# Designing a nanobody against a putative quinol monooxygenase

The target is a putative quinol monooxygenase from Marinobacter.

Target sequence: MSRNTLFVFAKISPKAAHLEDARAALLAMLPATHAEPGCLQFELHSSPDDGCLYLYEEWVDRQALDDHHRQPHTKAVVAQFEQWLAVPTEVTLLHRVRDATH

Starting nanobody, numbered sequentially: EVQLLESGGGLVQPGGSLRLSCAASGRPLSNLTTAWFRQAPGKERELVSEIAFYGSINYADSVKGRFTISRDNSKNTLYLQMNSLKPEDTAVYYCNARGYLSSPGLGYWGQGTLVTVSS

Here is the predicted structure of the unmutated complex.
């Protein structure tokens, strides 16, 4: 396991009229994203009450995430989201909290 | 919301140096992809350099080796150190911050700071 592993949590806030469009576009990118060599997790979730979509991601290193942003399937989503999002996507870069083995 | 305020522009001779600053409020820049763009008279706005929210840094070919982007999270400020300035670097420089899976146009922009390189 690489010490450079990155965890990403993203909150995607579509305009109400475009929630289903955004969901469909993210669903459509899942197979190609999972096939990327550096992708360890890429999971799409929703909350029933807030109209938002959530990504939980794990990447082997920074280069893997750079490569992901260069992919046609990612660029297509970026282009579509320009018209569909209510606010910019909120992102948090996470690190695994490792309890000292006690 | 995020507000961005650029400073540090000015008139400088060729070969000189300037350091641009972009102070941010509203959200930590460390959670955003942050960038400098520039627009020369009669040209389209172009990317100069960026720091992704995950730390990767990119430079336009025309500025590699001369410009250095950096970010001070304790001051929530993005910097651009510009060395070996050329007349071709004359432009209005803009700070940009954007979220994940977003184009720069969907992000936040500063008002810009003018850099003039002339003898």
């Amino acid at each position: 396991m690489s010490r450079n592993t990155l965890f990403v949590f993203a909150k995607i806030s579509p305009k109400a009229a475009h929630l289903e469009d955004a969901r469909a576009a993210l669903l459509a990118m899942l197979p190609a994203t999972h096939a990327e060599p550096g992708c360890l997790q890429f999971e799409l979730h929703s909350s029933p009450d807030d109209g938002c979509l959530y990504l939980y991601e794990e990447w082997v290193d920074r280069q893997a995430l750079d490569d992901h942003h260069r992919q046609p399937h990612t660029k297509a989503v970026v282009a579509q989201f320009e018209q569909w999002l209510a606010v910019p996507t909120e992102v948090t870069l996470l690190h695994r909290v490792r309890d000292a083995t006690h | 919301e995020v507000q961005l305020l650029e400073s540090g522009g000015g008139l400088v001779q060729p070969g000189g140096s300037l350091r641009l600053s972009c102070a941010a409020s509203g959200r930590p820049l460390s959670n955003l992809t942050t960038a400098w763009f520039r627009q020369a008279p009669g040209k389209e706005r172009e990317l100069v350099s960026e720091i992704a929210f995950y730390g990767s840094i990119n430079y336009a070919d025309s500025v590699k080796g001369r410009f250095t982007i950096s970010r001070d999270n304790s001051k929530n400020t993005l910097y651009l150190q510009m060395n070996s300035l050329k007349p071709e670097d004359t432009a209005v420089y803009y700070c940009n911050a954007r979220g994940y899976l977003s184009s720069p146009g969907l992000g936040y922009w500063g008002q810009g700071t003018l850099v003039t390189v002339s003898s």

All structures and binding outcomes here are computed, not measured.

## p.Ser103Gly

Does the binder need the side chain of Ser103, in CDR3?

Predicted binding is unchanged. The serine hydrogen-bonds to the target's Glu82, and glycine does so through its backbone, as the binder's Leu106 now does too. The hydroxyl seems replaceable, but the parent sequence stays.

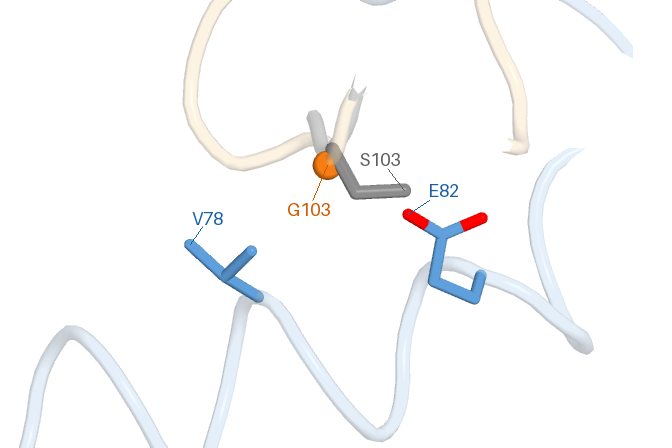
p.Ser103Gly beside target Val78 and Glu82, with the old side chain gray, the new one orange and target residues blue. Throughout, dashed lines are the polar contacts of just the one model drawn; the discussion ignores those that don't recur across predictions.

## p.Tyr100Ser and p.Leu101Phe

What if CDR3 trades a ring at position 100 for one at 101?

The result is a large predicted loss. In the parent sequence, Tyr100 lies against the target's Ala10, Glu57, His69, Thr89 and Val91 and hydrogen-bonds to Glu57, while Leu101 meets Val78 and Phe81. The variant has no reliable docking. Serine may leave a cavity or phenylalanine may crowd its site; the effects cannot be separated.

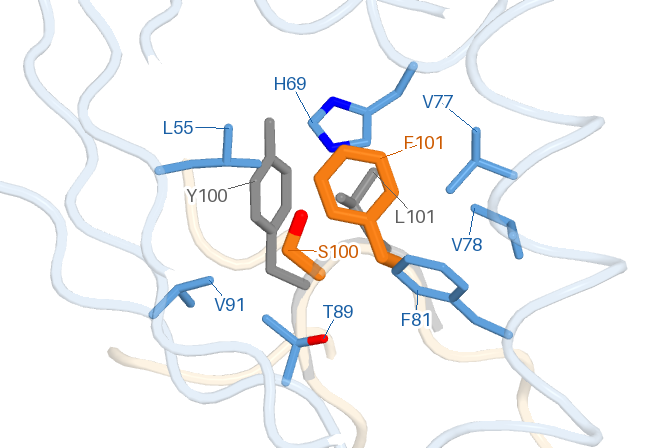
p.Tyr100Ser and p.Leu101Phe near target His69, Val78, Phe81 and Val91.

## p.Leu101Gly

Can the binder do without the Leu101 side chain?

This variant is expected to be a much weaker binder, and its position on the target becomes uncertain. Glycine cannot cover the target's hydrophobic Val78 and Phe81 as leucine does, and it may also loosen CDR3.

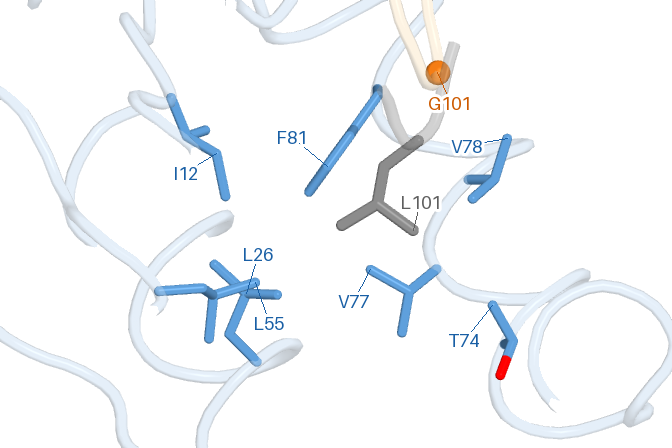
p.Leu101Gly near target Val77, Val78 and Phe81.

## p.Leu32Tyr

How does tyrosine fare at position 32, in CDR1?

It brings a predicted gain. Neither residue touches the target consistently at this stage, but the binder's Arg27 now forms a salt bridge with target Glu90, and its Ser56 rests against target Arg62. The benefit may be indirect, through the shape of CDR1. This variant becomes the parent sequence.

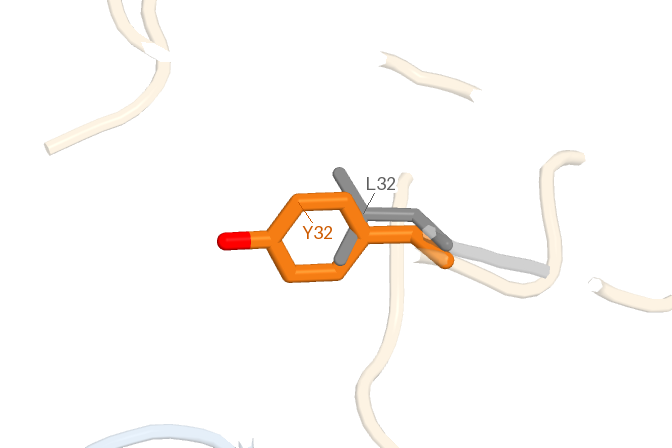
p.Leu32Tyr, with no target residue close enough to draw.

## p.Gly99Asp and p.Ser102Arg

Will CDR3 accept two charged residues?

The pair is predicted to be severely damaging, and no dependable complex emerges. Gly99 only grazes the target's Pro88 and Thr89, and Ser102 brushes Val78, Leu85 and Thr89. Added bulk or charge may suit this largely nonpolar surface poorly, though neither mutation can be singled out.

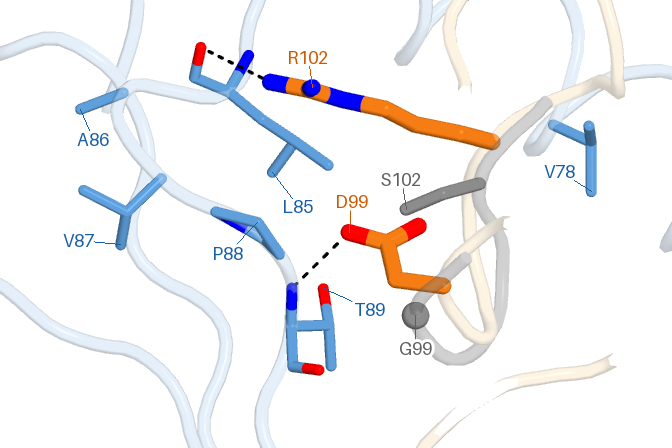
p.Gly99Asp and p.Ser102Arg near target Leu85, Pro88 and Thr89.

## p.Tyr54Asn

Could a smaller polar residue replace Tyr54, in CDR2?

Predicted binding is sharply reduced, with no settled placement. Tyr54 nestles among the target's Arg62, Leu65, Asp66, His69 and Leu93, hydrogen-bonding to Asp66 and His69. Asparagine can also form hydrogen bonds, but probably lacks the reach and broad face to fill this site.

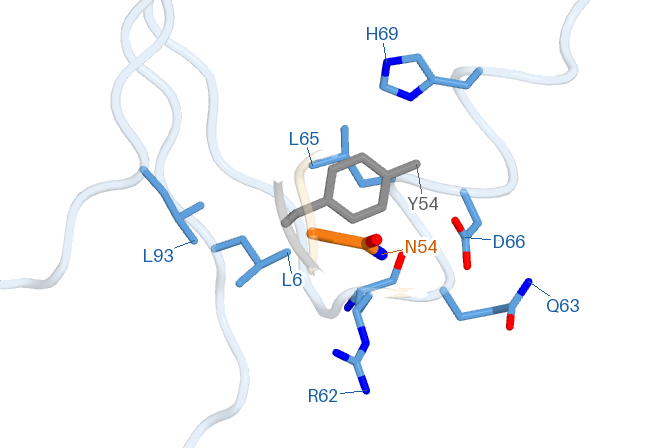
p.Tyr54Asn laid onto the earlier design's pose, near target Arg62, Leu65, Asp66, His69 and Leu93.

## p.Ser56Ala

What happens when Ser56, in CDR2, loses its hydroxyl?

The mutation is predicted to be tolerated. Serine touches the target's Arg62 and hydrogen-bonds to Asp66; alanine hardly reaches either, while the binder's Phe53 picks up target His69. The hydrogen bond appears dispensable. The parent sequence is retained.

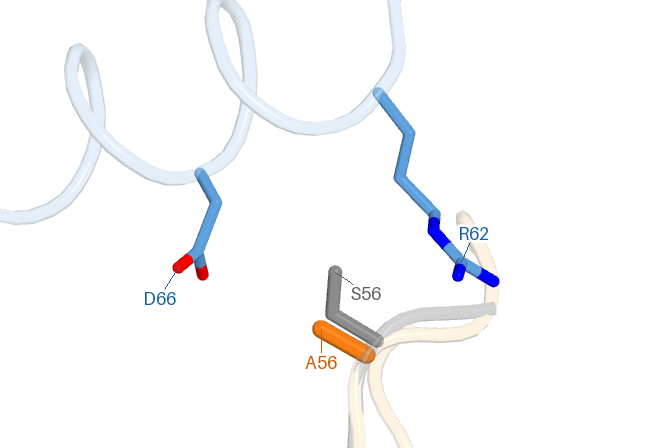
p.Ser56Ala beside target Arg62 and Asp66.

## p.Arg98His

What does histidine do in place of Arg98, at the start of CDR3?

Predicted binding is improved. Neither side chain holds a lasting contact with the target. Elsewhere, the binder's Asn31 gains a backbone-to-backbone hydrogen bond with target Val91, and Ser56 slips away from target Arg62. A subtle repositioning of the loops could be responsible. His98 joins Tyr32 in the parent sequence.

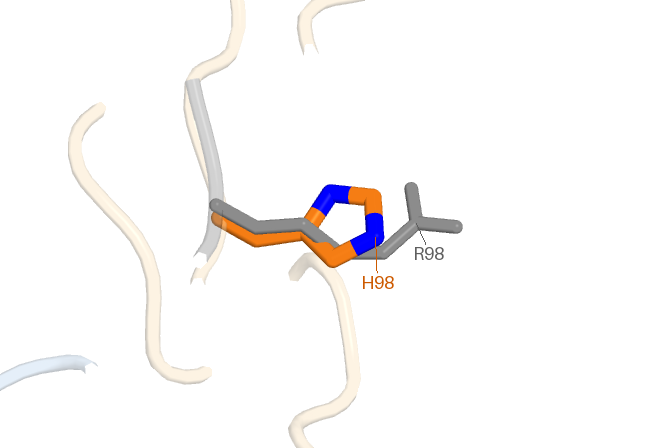
p.Arg98His, with no target residue near enough to show.

## p.Ser102Gln

Does a longer polar side chain matter at CDR3 position 102?

Predicted binding stays about level. Serine skims the target's Val78 and Leu85, whereas glutamine leans on Leu85 and Pro88 and hydrogen-bonds to the Thr89 backbone. The binder's Tyr100 loses its own backbone bond to Thr89, so the changes may cancel. Glutamine is not carried forward.

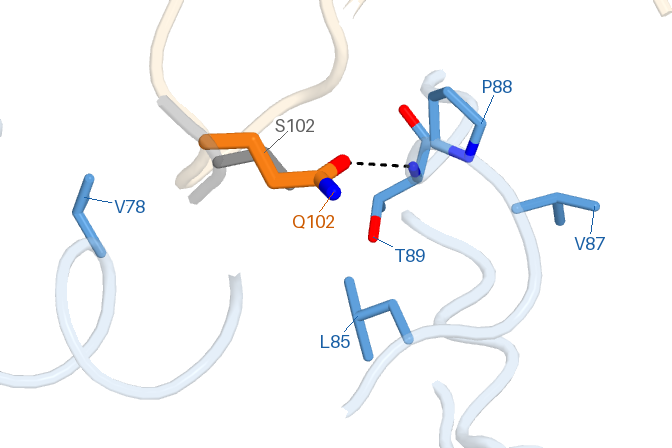
p.Ser102Gln near target Leu85, Pro88 and Thr89.

## p.Tyr100Arg

Can arginine take over from Tyr100, opposite the target's Glu57?

A far weaker binder is expected. Arginine forms a salt bridge with Glu57, hydrogen-bonds to the target's His68 and His69, and still touches Ala10, Thr89 and Val91. Tyrosine hydrogen-bonds to Glu57 and His68 while also fitting closely against Glu57 and His69. The contacts alone do not explain so large a drop; burying a flexible, charged group here may cost more than the salt bridge returns.

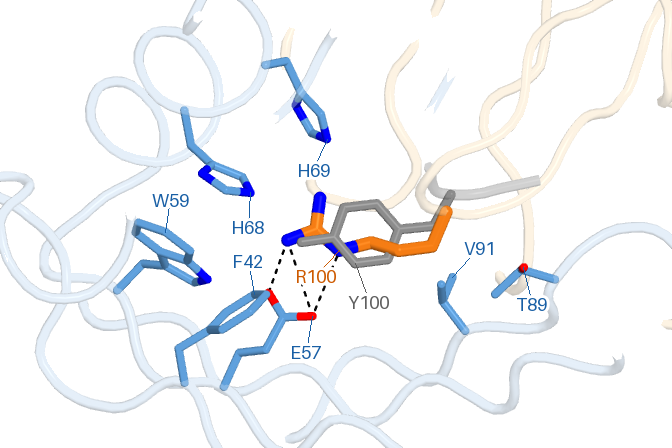
p.Tyr100Arg among target Glu57, His68, His69, Thr89 and Val91.

## p.Ser56Asn

How does an amide compare with serine at CDR2 position 56?

There is no clear predicted gain or loss. Serine hydrogen-bonds to the target's Asp66, while asparagine bonds to and lies against both Asp66 and Arg62. The binder's Tyr54, however, gives up its backbone bond to Arg62. As with alanine, the side chain seems to matter little, and the parent sequence keeps serine.

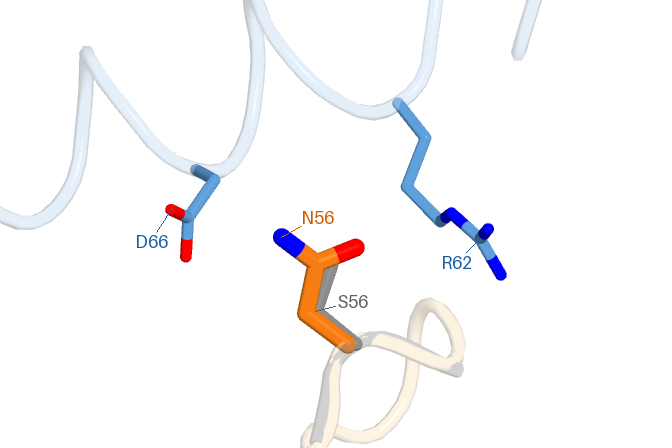
p.Ser56Asn beside target Arg62 and Asp66.

## p.Ser102Asn and p.Leu106Asp

What follows from asparagine at 102 together with aspartate at 106, both in CDR3?

The combination is predicted to be advantageous. Where serine made only glancing contacts, Asn102 hydrogen-bonds to the target's Thr89, including its backbone, and the binder's Tyr100 releases its backbone bond there. Leu106 merely brushed target Phe81, Glu82 and Pro88; Asp106 sits against Glu82, despite their like charges. The binder's Leu101 shifts from target Phe81 to Val77.

The new hydrogen bonds may help, but neither mutation is tested alone. Both enter the parent sequence.

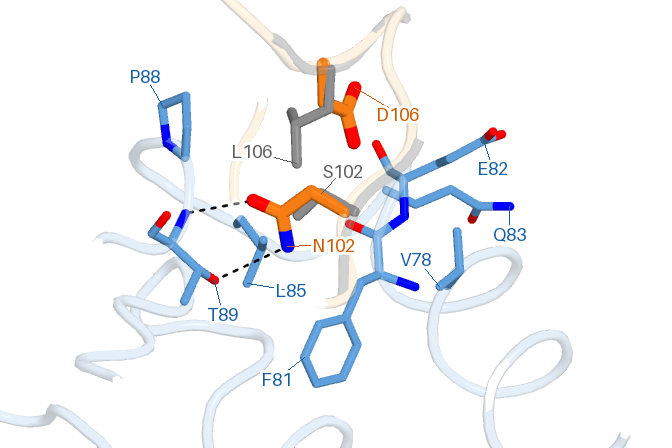
p.Ser102Asn and p.Leu106Asp near target Phe81, Glu82, Pro88 and Thr89.

## p.Gly99Gln

Is there room for a neutral side chain at CDR3 position 99?

The predicted loss is large, and the variant finds no convincing fit. Gly99 only skims the target's Pro88 and Thr89. Since the variant carrying Asp99 also fares badly, the loop may need glycine's small size or backbone freedom.

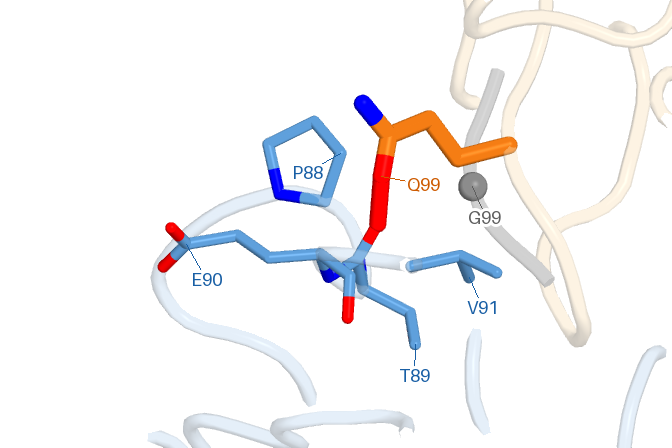
p.Gly99Gln near target Pro88, Thr89, Glu90 and Val91.

## p.Asn31Asp and p.Leu101Tyr

What comes of an acid in CDR1 and another tyrosine in CDR3?

Predicted binding is greatly reduced. Leu101 rests on the target's Val77, whereas Tyr101 reaches Phe42, Leu55, His68, His69, Thr74 and Phe81 and hydrogen-bonds to Glu57 and His68. Meanwhile, the binder's Tyr100 loses its bond to His68. Asp31 lacks Asn31's backbone bond to target Val91, and the binder's Tyr32, which in the parent sequence now hydrogen-bonds to target Glu90, lets go.

The new ring's contacts may come at the expense of established ones, or Asp31 may be repelled by Glu90. Either mutation could be responsible.

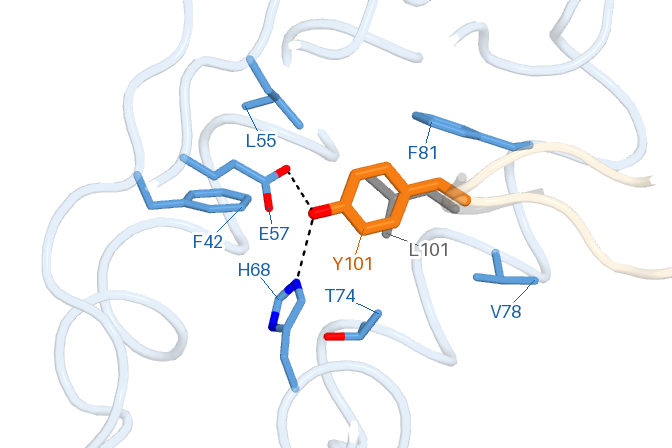
p.Leu101Tyr among target Phe42, Leu55, Glu57, His68, Thr74 and Phe81.

## p.Leu101Pro

Can proline, also nonpolar, stand in for the binder's Leu101?

It is predicted to be highly damaging, leaving the binding mode unresolved. Proline probably cannot reach the target's Val77 as leucine does, and it restricts the CDR3 backbone. With the other variants at 101, this suggests that both size and shape matter.

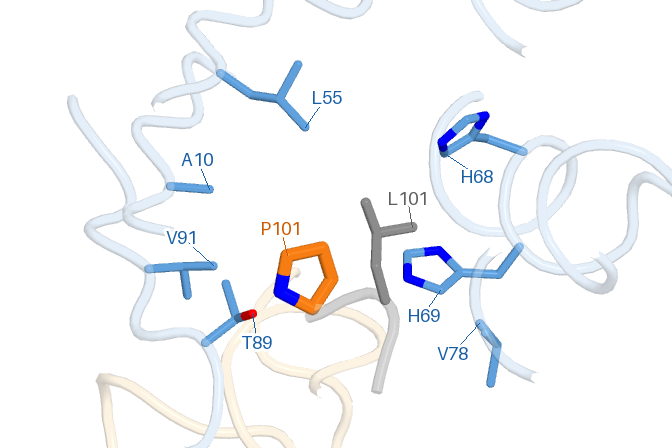
p.Leu101Pro laid onto the earlier design's pose, near target Leu55, His68, His69 and Val78.

## p.Phe53Leu

Does CDR2 position 53 need a ring, or just a hydrophobic group?

The leucine variant is expected to be a much weaker binder. Phe53 covers the target's Val8 and Val91; leucine keeps Val91 but swaps Val8 for Leu93. CDR1 also loses the Arg27 salt bridge and Tyr32 hydrogen bond to target Glu90, along with Asn31's backbone bond to Val91. The ring may hold the binder in register with this strand.

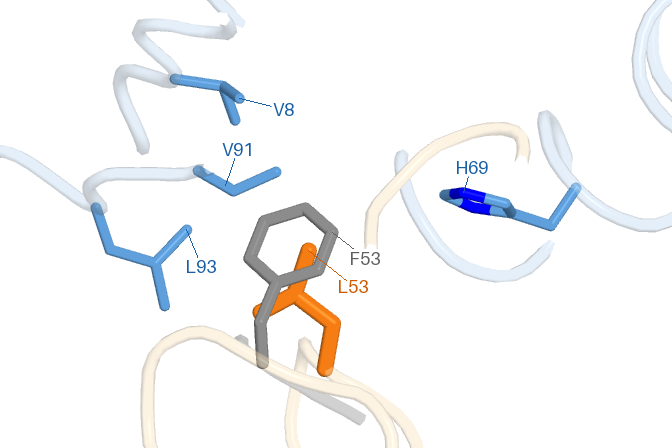
p.Phe53Leu near target Val8, His69, Val91 and Leu93.

## The resulting design

The best design carries p.Leu32Tyr, p.Arg98His, p.Ser102Asn and p.Leu106Asp. It is expected to be a much stronger binder than the starting nanobody, and its interface is modelled with confidence.

Final sequence: EVQLLESGGGLVQPGGSLRLSCAASGRPLSNYTTAWFRQAPGKERELVSEIAFYGSINYADSVKGRFTISRDNSKNTLYLQMNSLKPEDTAVYYCNAHGYLNSPGDGYWGQGTLVTVSS

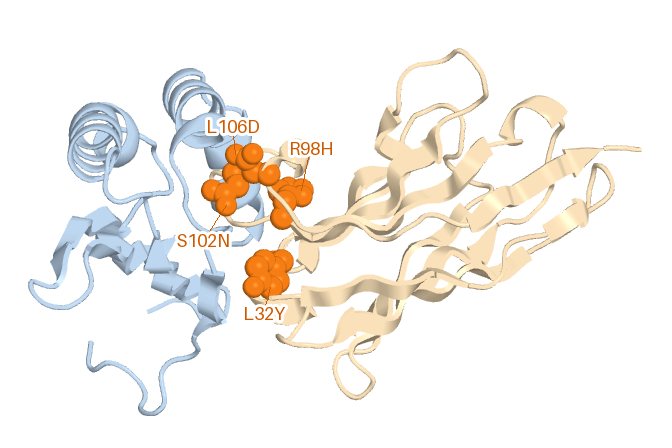
The final complex, with the target pale blue, the binder pale orange and side chains that differ from the start as orange spheres.

## What this target wants from a binder

The predictions favor three aromatic anchors on the binder. Phe53 covers the target's Val8 and Val91, Tyr54 fills the site around Leu65, Asp66 and His69, and Tyr100 lies by Ala10 and Val91 while hydrogen-bonding to Glu57 and His68. In CDR3, they also favor glycine at 99 and a medium-sized aliphatic leucine at 101, against the target helix bearing Val77.

Along the target's Thr89 to Val91, the favored partners are polar: the binder's Asn102 for Thr89, Arg27 and Tyr32 for Glu90, and the Asn31 backbone for Val91. His98 seems to help indirectly, and Asn102 and Asp106 are supported only as a pair. Binder positions 56 and 103 tolerate the small residues tried.

The predictions argue against shrinking the anchors, placing arginine at 100, adding a side chain at 99 or replacing Leu101 with glycine or proline. Rings at 101 look doubtful too, though they appear only alongside other mutations. New contacts alone are a poor guide to predicted binding, especially when they displace existing ones.